The target is aminodeoxychorismate/anthranilate synthase component II from Gammaproteobacteria.

Target sequence: MILMIDNYDSFTYNLVHYCQSLGANLVVKRNDEVTIADIAALNPDKIMISPGPCDPSKAGISMAVIEAFAEKLPILGVCLGHQAIAQVFGANIVRAPKVMHGKTSEIHHRQQGVFQHLPSPFKATRYHSLCIENASLPQEFSLTAWTEDDGQADTIIMGIAHKSLSLQGVQFHPESIATECGMQLIKNFLQ

Starting minibinder sequence: GREEIEKKRDELMKIAESGDSSKEALIEITAFLFERKFENGGYLTRKQEKLHKIYLKNLKKYLQ

Folding the sequences together gives this model.
């Protein structure tokens, strides 16, 4: 059973549909409708943390869930959830150099974690105004994916993975139909 | 403008209600909804939510 923490994102159910098409059983809980004790009682096999508005400090229980369960079970964070994972470990979440609202970028990656068996690069939908500040990426994390959008001086972090825990994040939207290989990425997490 | 947005929404609603689950239709509807959510400050209007609900049914067909 997969627990989805819904950060009040209109498109959380796109992600749910992707998971269900792969045979996953999901329980969806909004970030202010569940406690750590409730989650422990649910006893999920894995946790996903959805996209959502604002920054991680406004994402309800999301950061507390990461703190409580990252050493116990696999966690994947998408967009806001990715930022929340990084922030729990001390990263700074800053304004992105370019606000992205539904356009695609080419995602380069290292064939690690959820990126295994994916072509590099592949096109993915980006929808965010915030990102992880490059210099603040904690030592516990590897950079697993990035983009070098035209006109950008620096790379933008698109994927992270904890070096020893099953704890991963992606900044882009694998649940968008315009994202190439989004289904395989989600399958890699679910397996 | 607002009139163009409502016209595009109505066009996409017809596509969605026809049950068109082609990748092209799904991309067009998703792109519209992502942009509307951004421009609306993080939410969809009631009519845009209706479009999204029908879109989800069509997405389910495509994913089979």
């Amino acid at each position: 059973m997969i627990l989805m923490i819904d950060n009040y994102d209109s498109f959380t159910y796109n992600l749910v549909h992707y998971c269900q098409s792969l045979g996953a059983n999901l329980v969806v809980k909004r970030n202010d409708e569940v406690t750590i004790a409730d989650i422990a009682a649910l006893n999920p096999d894995k946790i996903m943390i959805s996209p959502g508005p604002c920054d991680p400090s406004k994402a309800g229980i999301s950061m507390a869930v990461i703190e409580a369960f990252a050493e116990k079970l696999p966690i994947l964070g998408v967009c806001l959830g990715h930022q929340a994972i990084a922030q729990v470990f001390g990263a700074n979440i800053v304004r992105a150099p370019k606000v992205m609202h539904g356009k695609t970028s080419e995602i380069h990656h290292r064939q690690q974690g959820v990126f295994q068996h994916l072509p590099s690069p592949f096109k993915a939908t980006r929808y965010h105004s915030l990102c992880i500040e490059n210099a603040s990426l904690p030592q516990e994390f590897s950079l697993t994916a990035w983009t070098e959008d035209d006109g950008q001086a620096d790379t933008i972090i698109m994927g992270i993975a904890h070096k020893s825990l099953s704890l991963q994040g992606v900044q882009f939207h694998p649940e968008s139909i315009a994202t190439e290989c989004g289904m395989q990425l989600i399958k890699n997490f679910l397996q | 403008g607002r009139e163009e947005i409502e016209k595009k929404r109505d066009e996409l609603m017809k596509i969605a209600e026809s049950g068109d689950s082609s990748k092209e239709a799904l991309i067009e509807i998703t792109a519209f909804l992502f942009e509307r959510k951004f421009e609306n400050g993080g939410y969809l209007t009631r009519k845009q939510e209706k479009l999204h609900k029908i879109y989800l049914k069509n997405l389910k067909k495509y994913l089979q």

Every structure and effect described here is computed by a prediction model rather than measured.

## Mutant 1: L26→Q

With L26→Q in the binder's second helix, predicted binding holds steady. The model cannot place either the starting design or this mutant reliably on the target, so we have no contacts to compare and learn little about the position. The starting design remains the current lead, the design on which each new mutant is built.

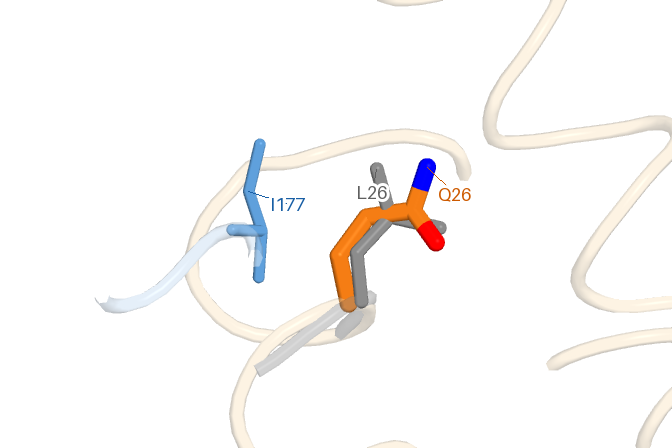
L26→Q near target I177, with the old side chain in gray, the new one in orange and the target's residues in blue. In every panel, a dashed line is a polar contact in that particular model; the description keeps to bonds found in a majority of the models.

## Mutant 2: L59→A

Introducing L59→A into the binder's third helix decreases its predicted affinity. Alanine removes most of leucine's nonpolar surface, which could matter for the binder's fold or for the interface. Neither design has a dependable bound structure, so contacts cannot settle the question. L59 stays.

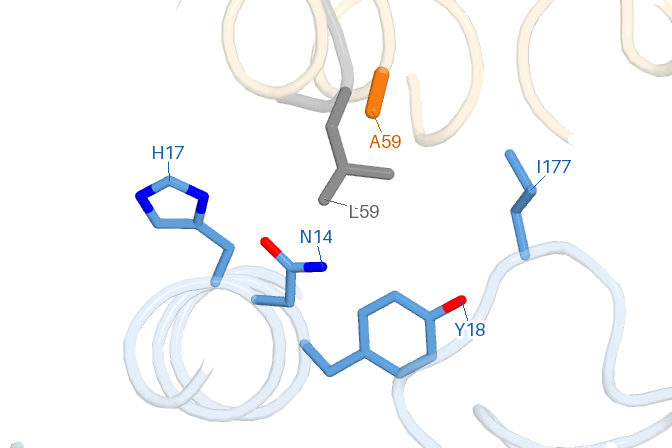
L59→A with target N14, H17, Y18 and I177.

## Mutant 3: F34→R

The prediction for F34→R, in the second helix, is an improvement, and the binder now settles into a definite position on the target. R34 rests against target F11, makes a backbone hydrogen bond to target Y127 and forms a salt bridge with target E175.

Arginine combines a flexible hydrocarbon stem with a charged tip, and it may fit beside these aromatic rings more easily than a rigid phenylalanine does. This comparison cannot tell us whether shape or charge matters more. The mutant becomes the current lead.

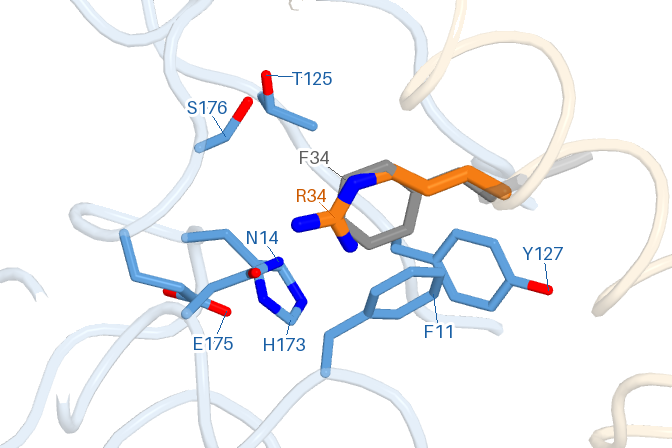
F34→R among target residues including F11, Y127 and E175.

## Mutant 4: L26→Q

Following L26→Q, now combined with R34, the complex shows impaired binding in the model. Binder L26 lies against I177, in a target loop, whereas the glutamine mutant has no reliable placement. A polar amide is probably a poor partner for isoleucine. The same replacement may have looked harmless earlier because there was no settled interface to disrupt. L26 is kept.

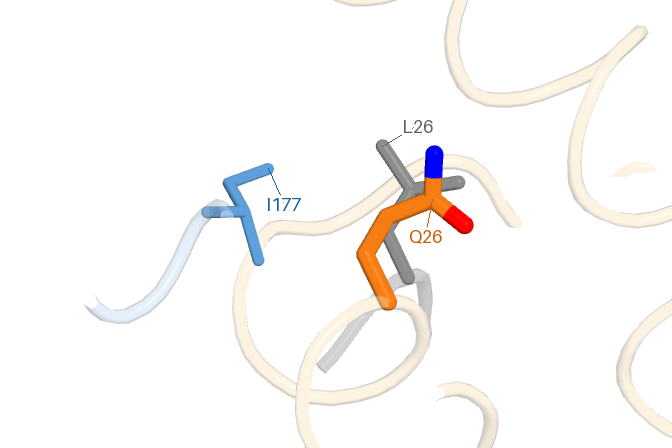
L26→Q beside target I177.

## Mutant 5: L59→Y

When L59→Y is tried, predicted binding drops. In the current lead, binder L59 nestles against N14, H17 and Y18 on a target helix. With tyrosine, the model no longer finds a convincing complex. Since alanine also fared worse, the position may need a nonpolar side chain of about leucine's size. The replacement is discarded.

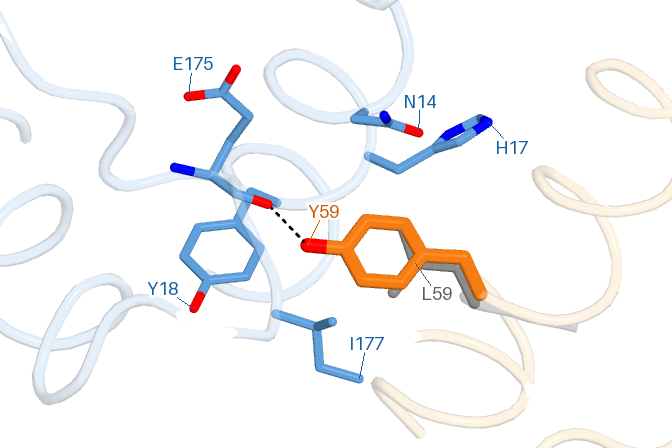
L59→Y with target residues including N14, H17 and Y18.

## Mutant 6: K37→V

Introducing K37→V into the second helix increases the binder's predicted affinity. K37 forms a salt bridge with target D9 and lies against target S10, F11 and Y127, while valine keeps only the F11 contact. Elsewhere, binder H52 gains a hydrogen bond to target N14, and binder F38 loses its packing and backbone hydrogen bond with target Y127.

Notice that a design can give up a salt bridge and still improve. Confining a long, charged lysine may cost more than its contacts repay, though the contacts alone do not explain the gain. V37 joins R34 in the current lead.

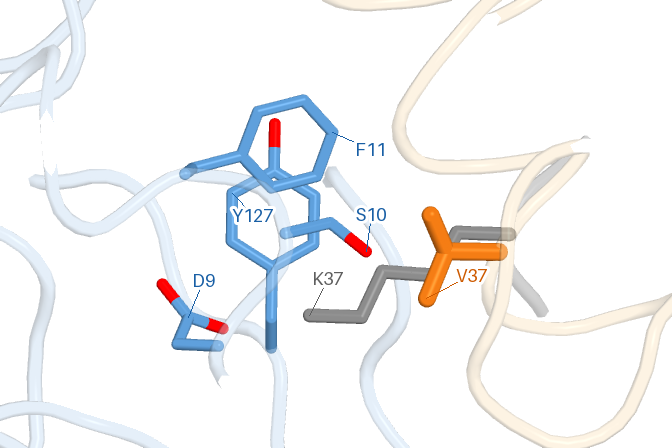
K37→V with target D9, S10, F11 and Y127.

## Mutant 7: L63→Y

The predicted result of L63→Y is a large setback. Binder L63, near the end of the third helix, fits among target H17, Y18, S21 and M183. With tyrosine there, the binder has no trustworthy position on the target. The site seems suited to a compact nonpolar group, and a long ring ending in a hydroxyl probably does not fit. L63 stays.

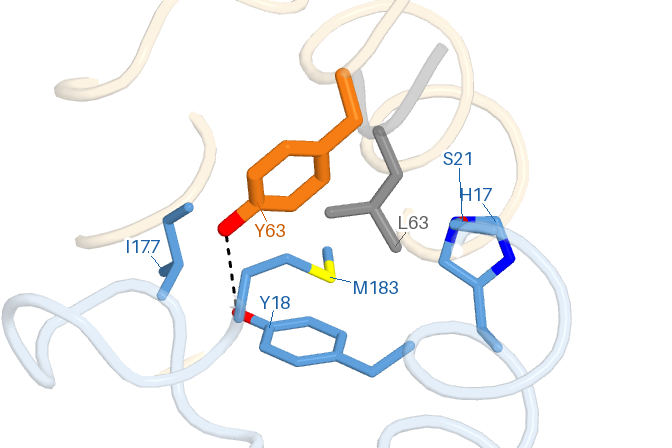
L63→Y among target residues including H17, Y18, S21 and M183.

## Mutant 8: L56→V

Following L56→V in the third helix, the modelled complex shows impaired binding. Leucine reaches target Y13, N14 and H17, but valine touches only H17. Binder F38 recovers its packing and backbone hydrogen bond with target Y127, which is not enough to compensate. Both side chains are nonpolar, so the likely problem is valine's shorter reach, perhaps along with its lower preference for helices. The current lead keeps L56.

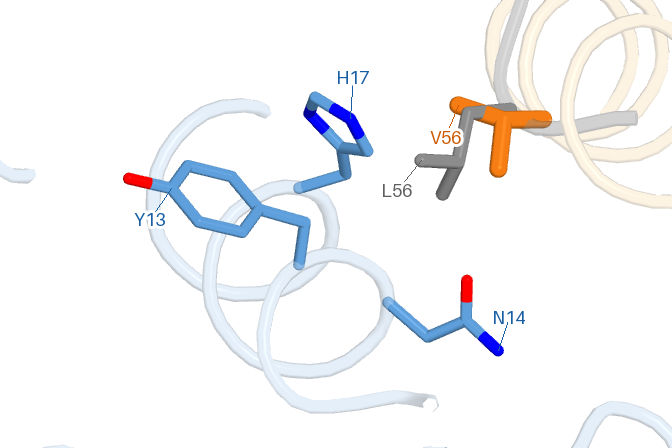
L56→V facing target Y13, N14 and H17.

## Mutant 9: K23→Y

With K23→Y in the second helix, binding holds steady according to the model. Lysine and tyrosine both lean on target I177. Binder I27 gains contact with target A178, and binder V37 and F38 pick up interactions with target Y127, while binder L63 loses touch with target S21. A lysine stem and an aromatic ring appear to cover I177 about equally well. With no clear gain, K23 stays.

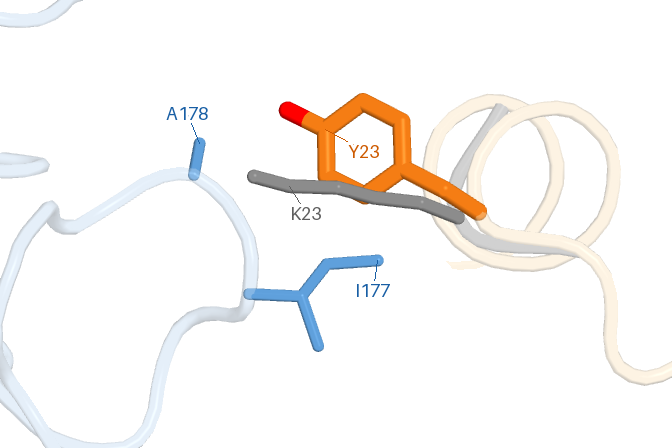
K23→Y near target I177 and A178.

## Mutant 10: R34→V

Introducing R34→V leaves predicted affinity about unchanged. Valine still lies against target F11 and Y127, but it gives up arginine's hydrogen bond to Y127 and its salt bridge with target E175. Binder V37 and F38 gain contacts with Y127, which may offset the loss.

The salt bridge therefore looks dispensable. Arginine and valine share an ability to put aliphatic carbon against the target's rings, apparently in a way that the original phenylalanine could not. The current lead retains R34.

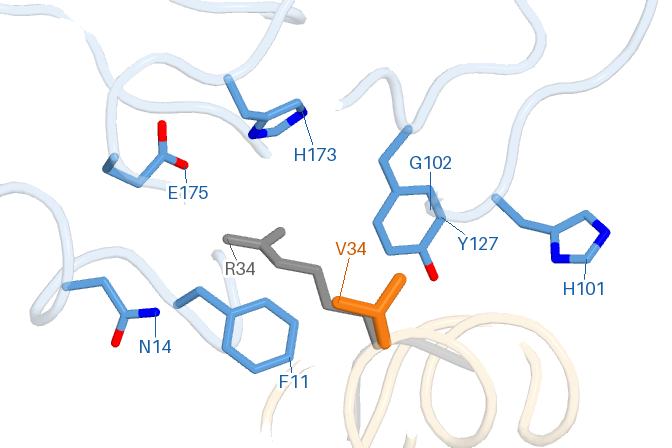
R34→V among target residues including F11, Y127 and E175.

## Mutant 11: L59→F

The prediction for L59→F is a setback. In the current lead, L59 contacts target N14 and Y18. Phenylalanine keeps these and adds target H17, but binder H52 loses its hydrogen bond to N14, so touching more of the target has not helped. Alanine, tyrosine and phenylalanine have each fared worse than leucine, which suggests a site that wants some bulk but accommodates a flat ring poorly. L59 is kept.

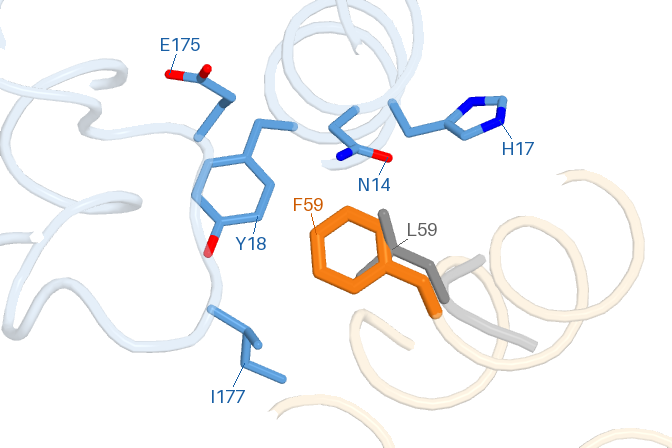
L59→F with target residues including N14, H17 and Y18.

## Mutant 12: R34→S

Following R34→S, the complex shows severely impaired binding in the model. Arginine engages target F11, Y127 and E175, whereas the serine mutant cannot be placed with confidence. Loss of charge is unlikely to be the whole cause, because valine was tolerated. More plausibly, serine is too small and polar to supply the packing against F11 and Y127 that arginine and valine both provide. R34 stays.

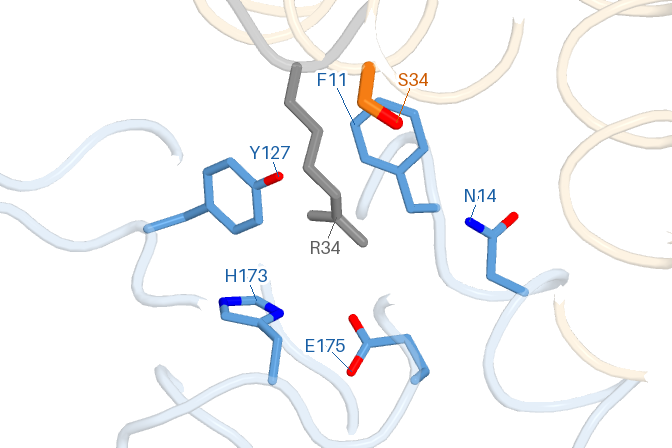
R34→S, laid onto the earlier design's pose, with target residues including F11, Y127 and E175.

## Mutant 13: L63→E

When L63→E is tried, predicted binding drops sharply. The model loses the arrangement in which binder L63 sits among target H17, Y18, S21 and M183, and it offers no reliable alternative. Glutamate is close to leucine in size, but shielding its charge from water in this partly nonpolar site would be costly. Together with the tyrosine result, this suggests that both shape and nonpolar character matter here. The replacement is dropped.

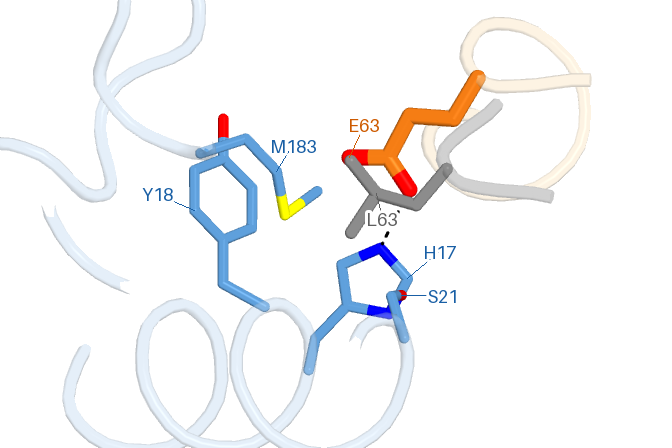
L63→E with target H17, Y18, S21 and M183.

## Mutant 14: L33→H

Introducing L33→H into the second helix decreases predicted affinity. Histidine rests on target F11 just as leucine does, but other contacts shift. Binder H52 and L56 lose their interactions with target N14, binder Y55 gains a hydrogen bond to it, and binder R34 and F38 gain backbone hydrogen bonds to target Y127. These exchanges give no clear reason for the decline, although a polar ring may be awkward to accommodate beside F11. L33 stays.

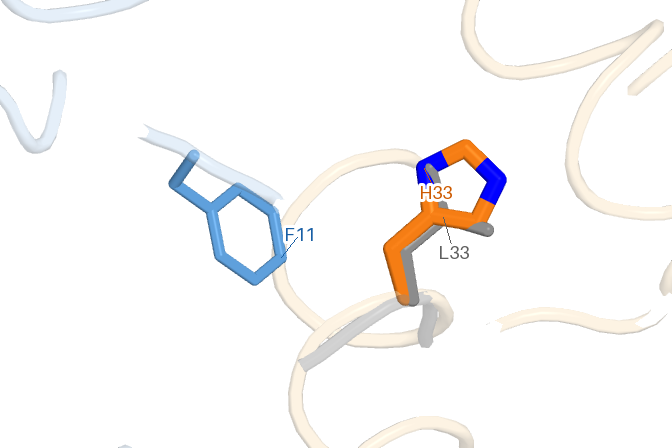
L33→H against target F11.

## Mutant 15: T30→E

The predicted result of T30→E, in the second helix, is a large improvement. Threonine only grazes target N14 and I177. The longer glutamate lies against target S176 and forms hydrogen bonds with N14, S176 and the backbone of I177. Around it, binder Y55 takes over from H52 in hydrogen bonding to N14, and binder F38 regains its hold on target Y127. Binder V37 and H52 lose their packing with target F11.

Compare this with glutamate at position 63. Here the carboxylate finds hydrogen bond donors that can replace the water it sheds, and it probably ties the binder to a target helix and loop at once. E30 joins R34 and V37 in the current lead.

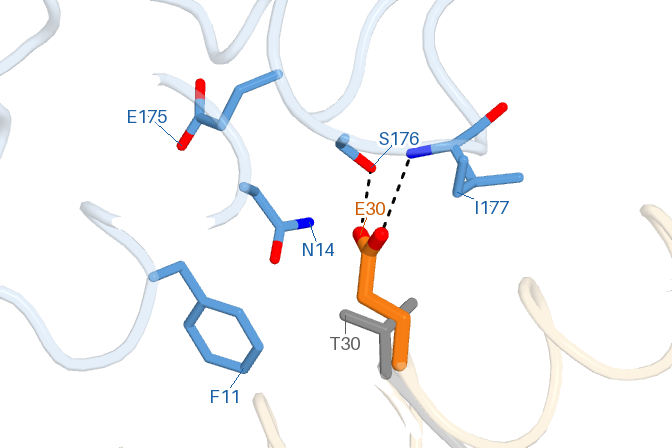
T30→E among target residues including N14, S176 and I177.

## Mutant 16: V37→Q

Following V37→Q, the complex shows essentially unchanged binding in the model. Valine now makes only glancing contact with the target, whereas glutamine forms hydrogen bonds with target D9 and S10 and rests on F11. Binder E35, H52 and Y55 gain packing, but binder F38 loses its backbone hydrogen bond to target Y127, and binder L56 and Y62 lose touch with target H17 and I177, respectively.

These changes may simply cancel. Since two quite different neutral residues serve equally well, the earlier gain here may have come mainly from removing lysine. V37 stays.

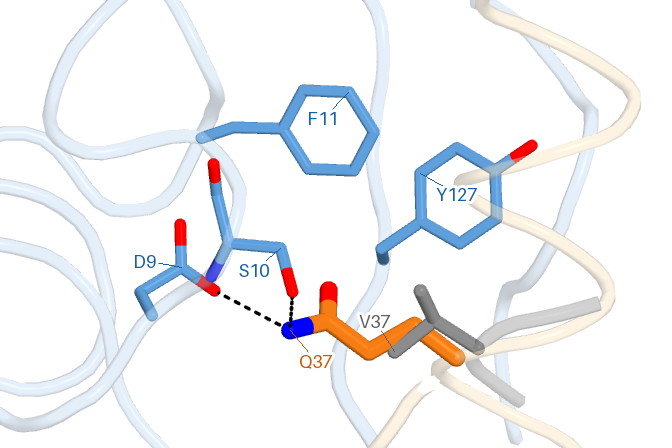
V37→Q with target D9, S10, F11 and Y127.

## Mutant 17: L33→G

With L33→G, predicted binding holds steady. Glycine has no side chain and scarcely reaches target F11, but binder E30 and H52 now pack against that ring. Leucine's contact thus seems dispensable, at least with E30 present. Histidine's earlier penalty may reflect the polar bulk it added more than the leucine it removed. The current lead keeps L33.

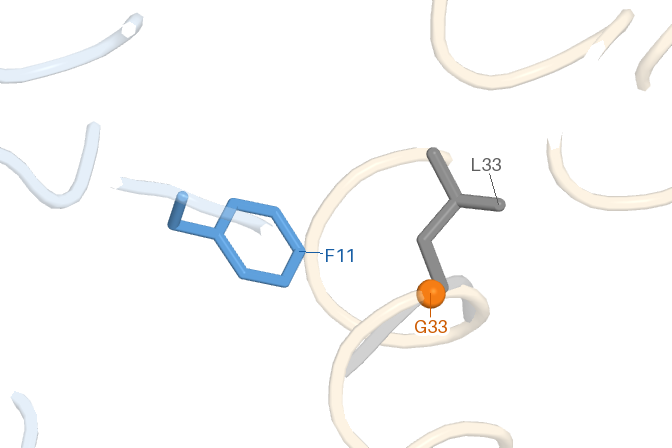
L33→G beside target F11.

## The resulting design

The best design overall is mutant 15, which carries T30→E, F34→R and K37→V. It is predicted to bind far better than the starting design, and the model is confident in its interface.

Final sequence: GREEIEKKRDELMKIAESGDSSKEALIEIEAFLRERVFENGGYLTRKQEKLHKIYLKNLKKYLQ

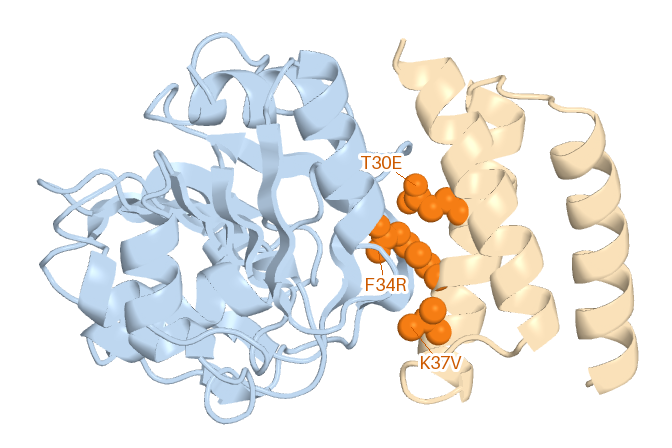
The whole final complex, with the target in pale blue, the binder in pale orange and the side chains that differ from the start as orange spheres.

## What this target wants from a binder

The predictions favor a polar anchor surrounded by well-fitted nonpolar side chains. The anchor is a glutamate at binder position 30, long enough to hydrogen bond with target N14, S176 and the I177 backbone. Position 34 needs aliphatic packing near target F11 and Y127, from arginine or valine, and its salt bridge to E175 appears optional. Leucine is favored at 26, against target I177, and at 56, 59 and 63, along the target helix bearing Y13, N14, H17 and Y18. Binder F38 covers target V99, H101 and Y127, and binder Y55 hydrogen bonds to target N14, but neither is tested by replacement.

Other positions are more forgiving in the model: 23 accepts lysine or tyrosine, 33 leucine or glycine, and 37 valine or glutamine. The predictions argue against glutamine at 26, histidine at 33, phenylalanine or serine at 34, and lysine at 37. In the third helix, they disfavor shortening 56 or 59, placing aromatic rings at 59 or 63, and putting a negative charge at 63.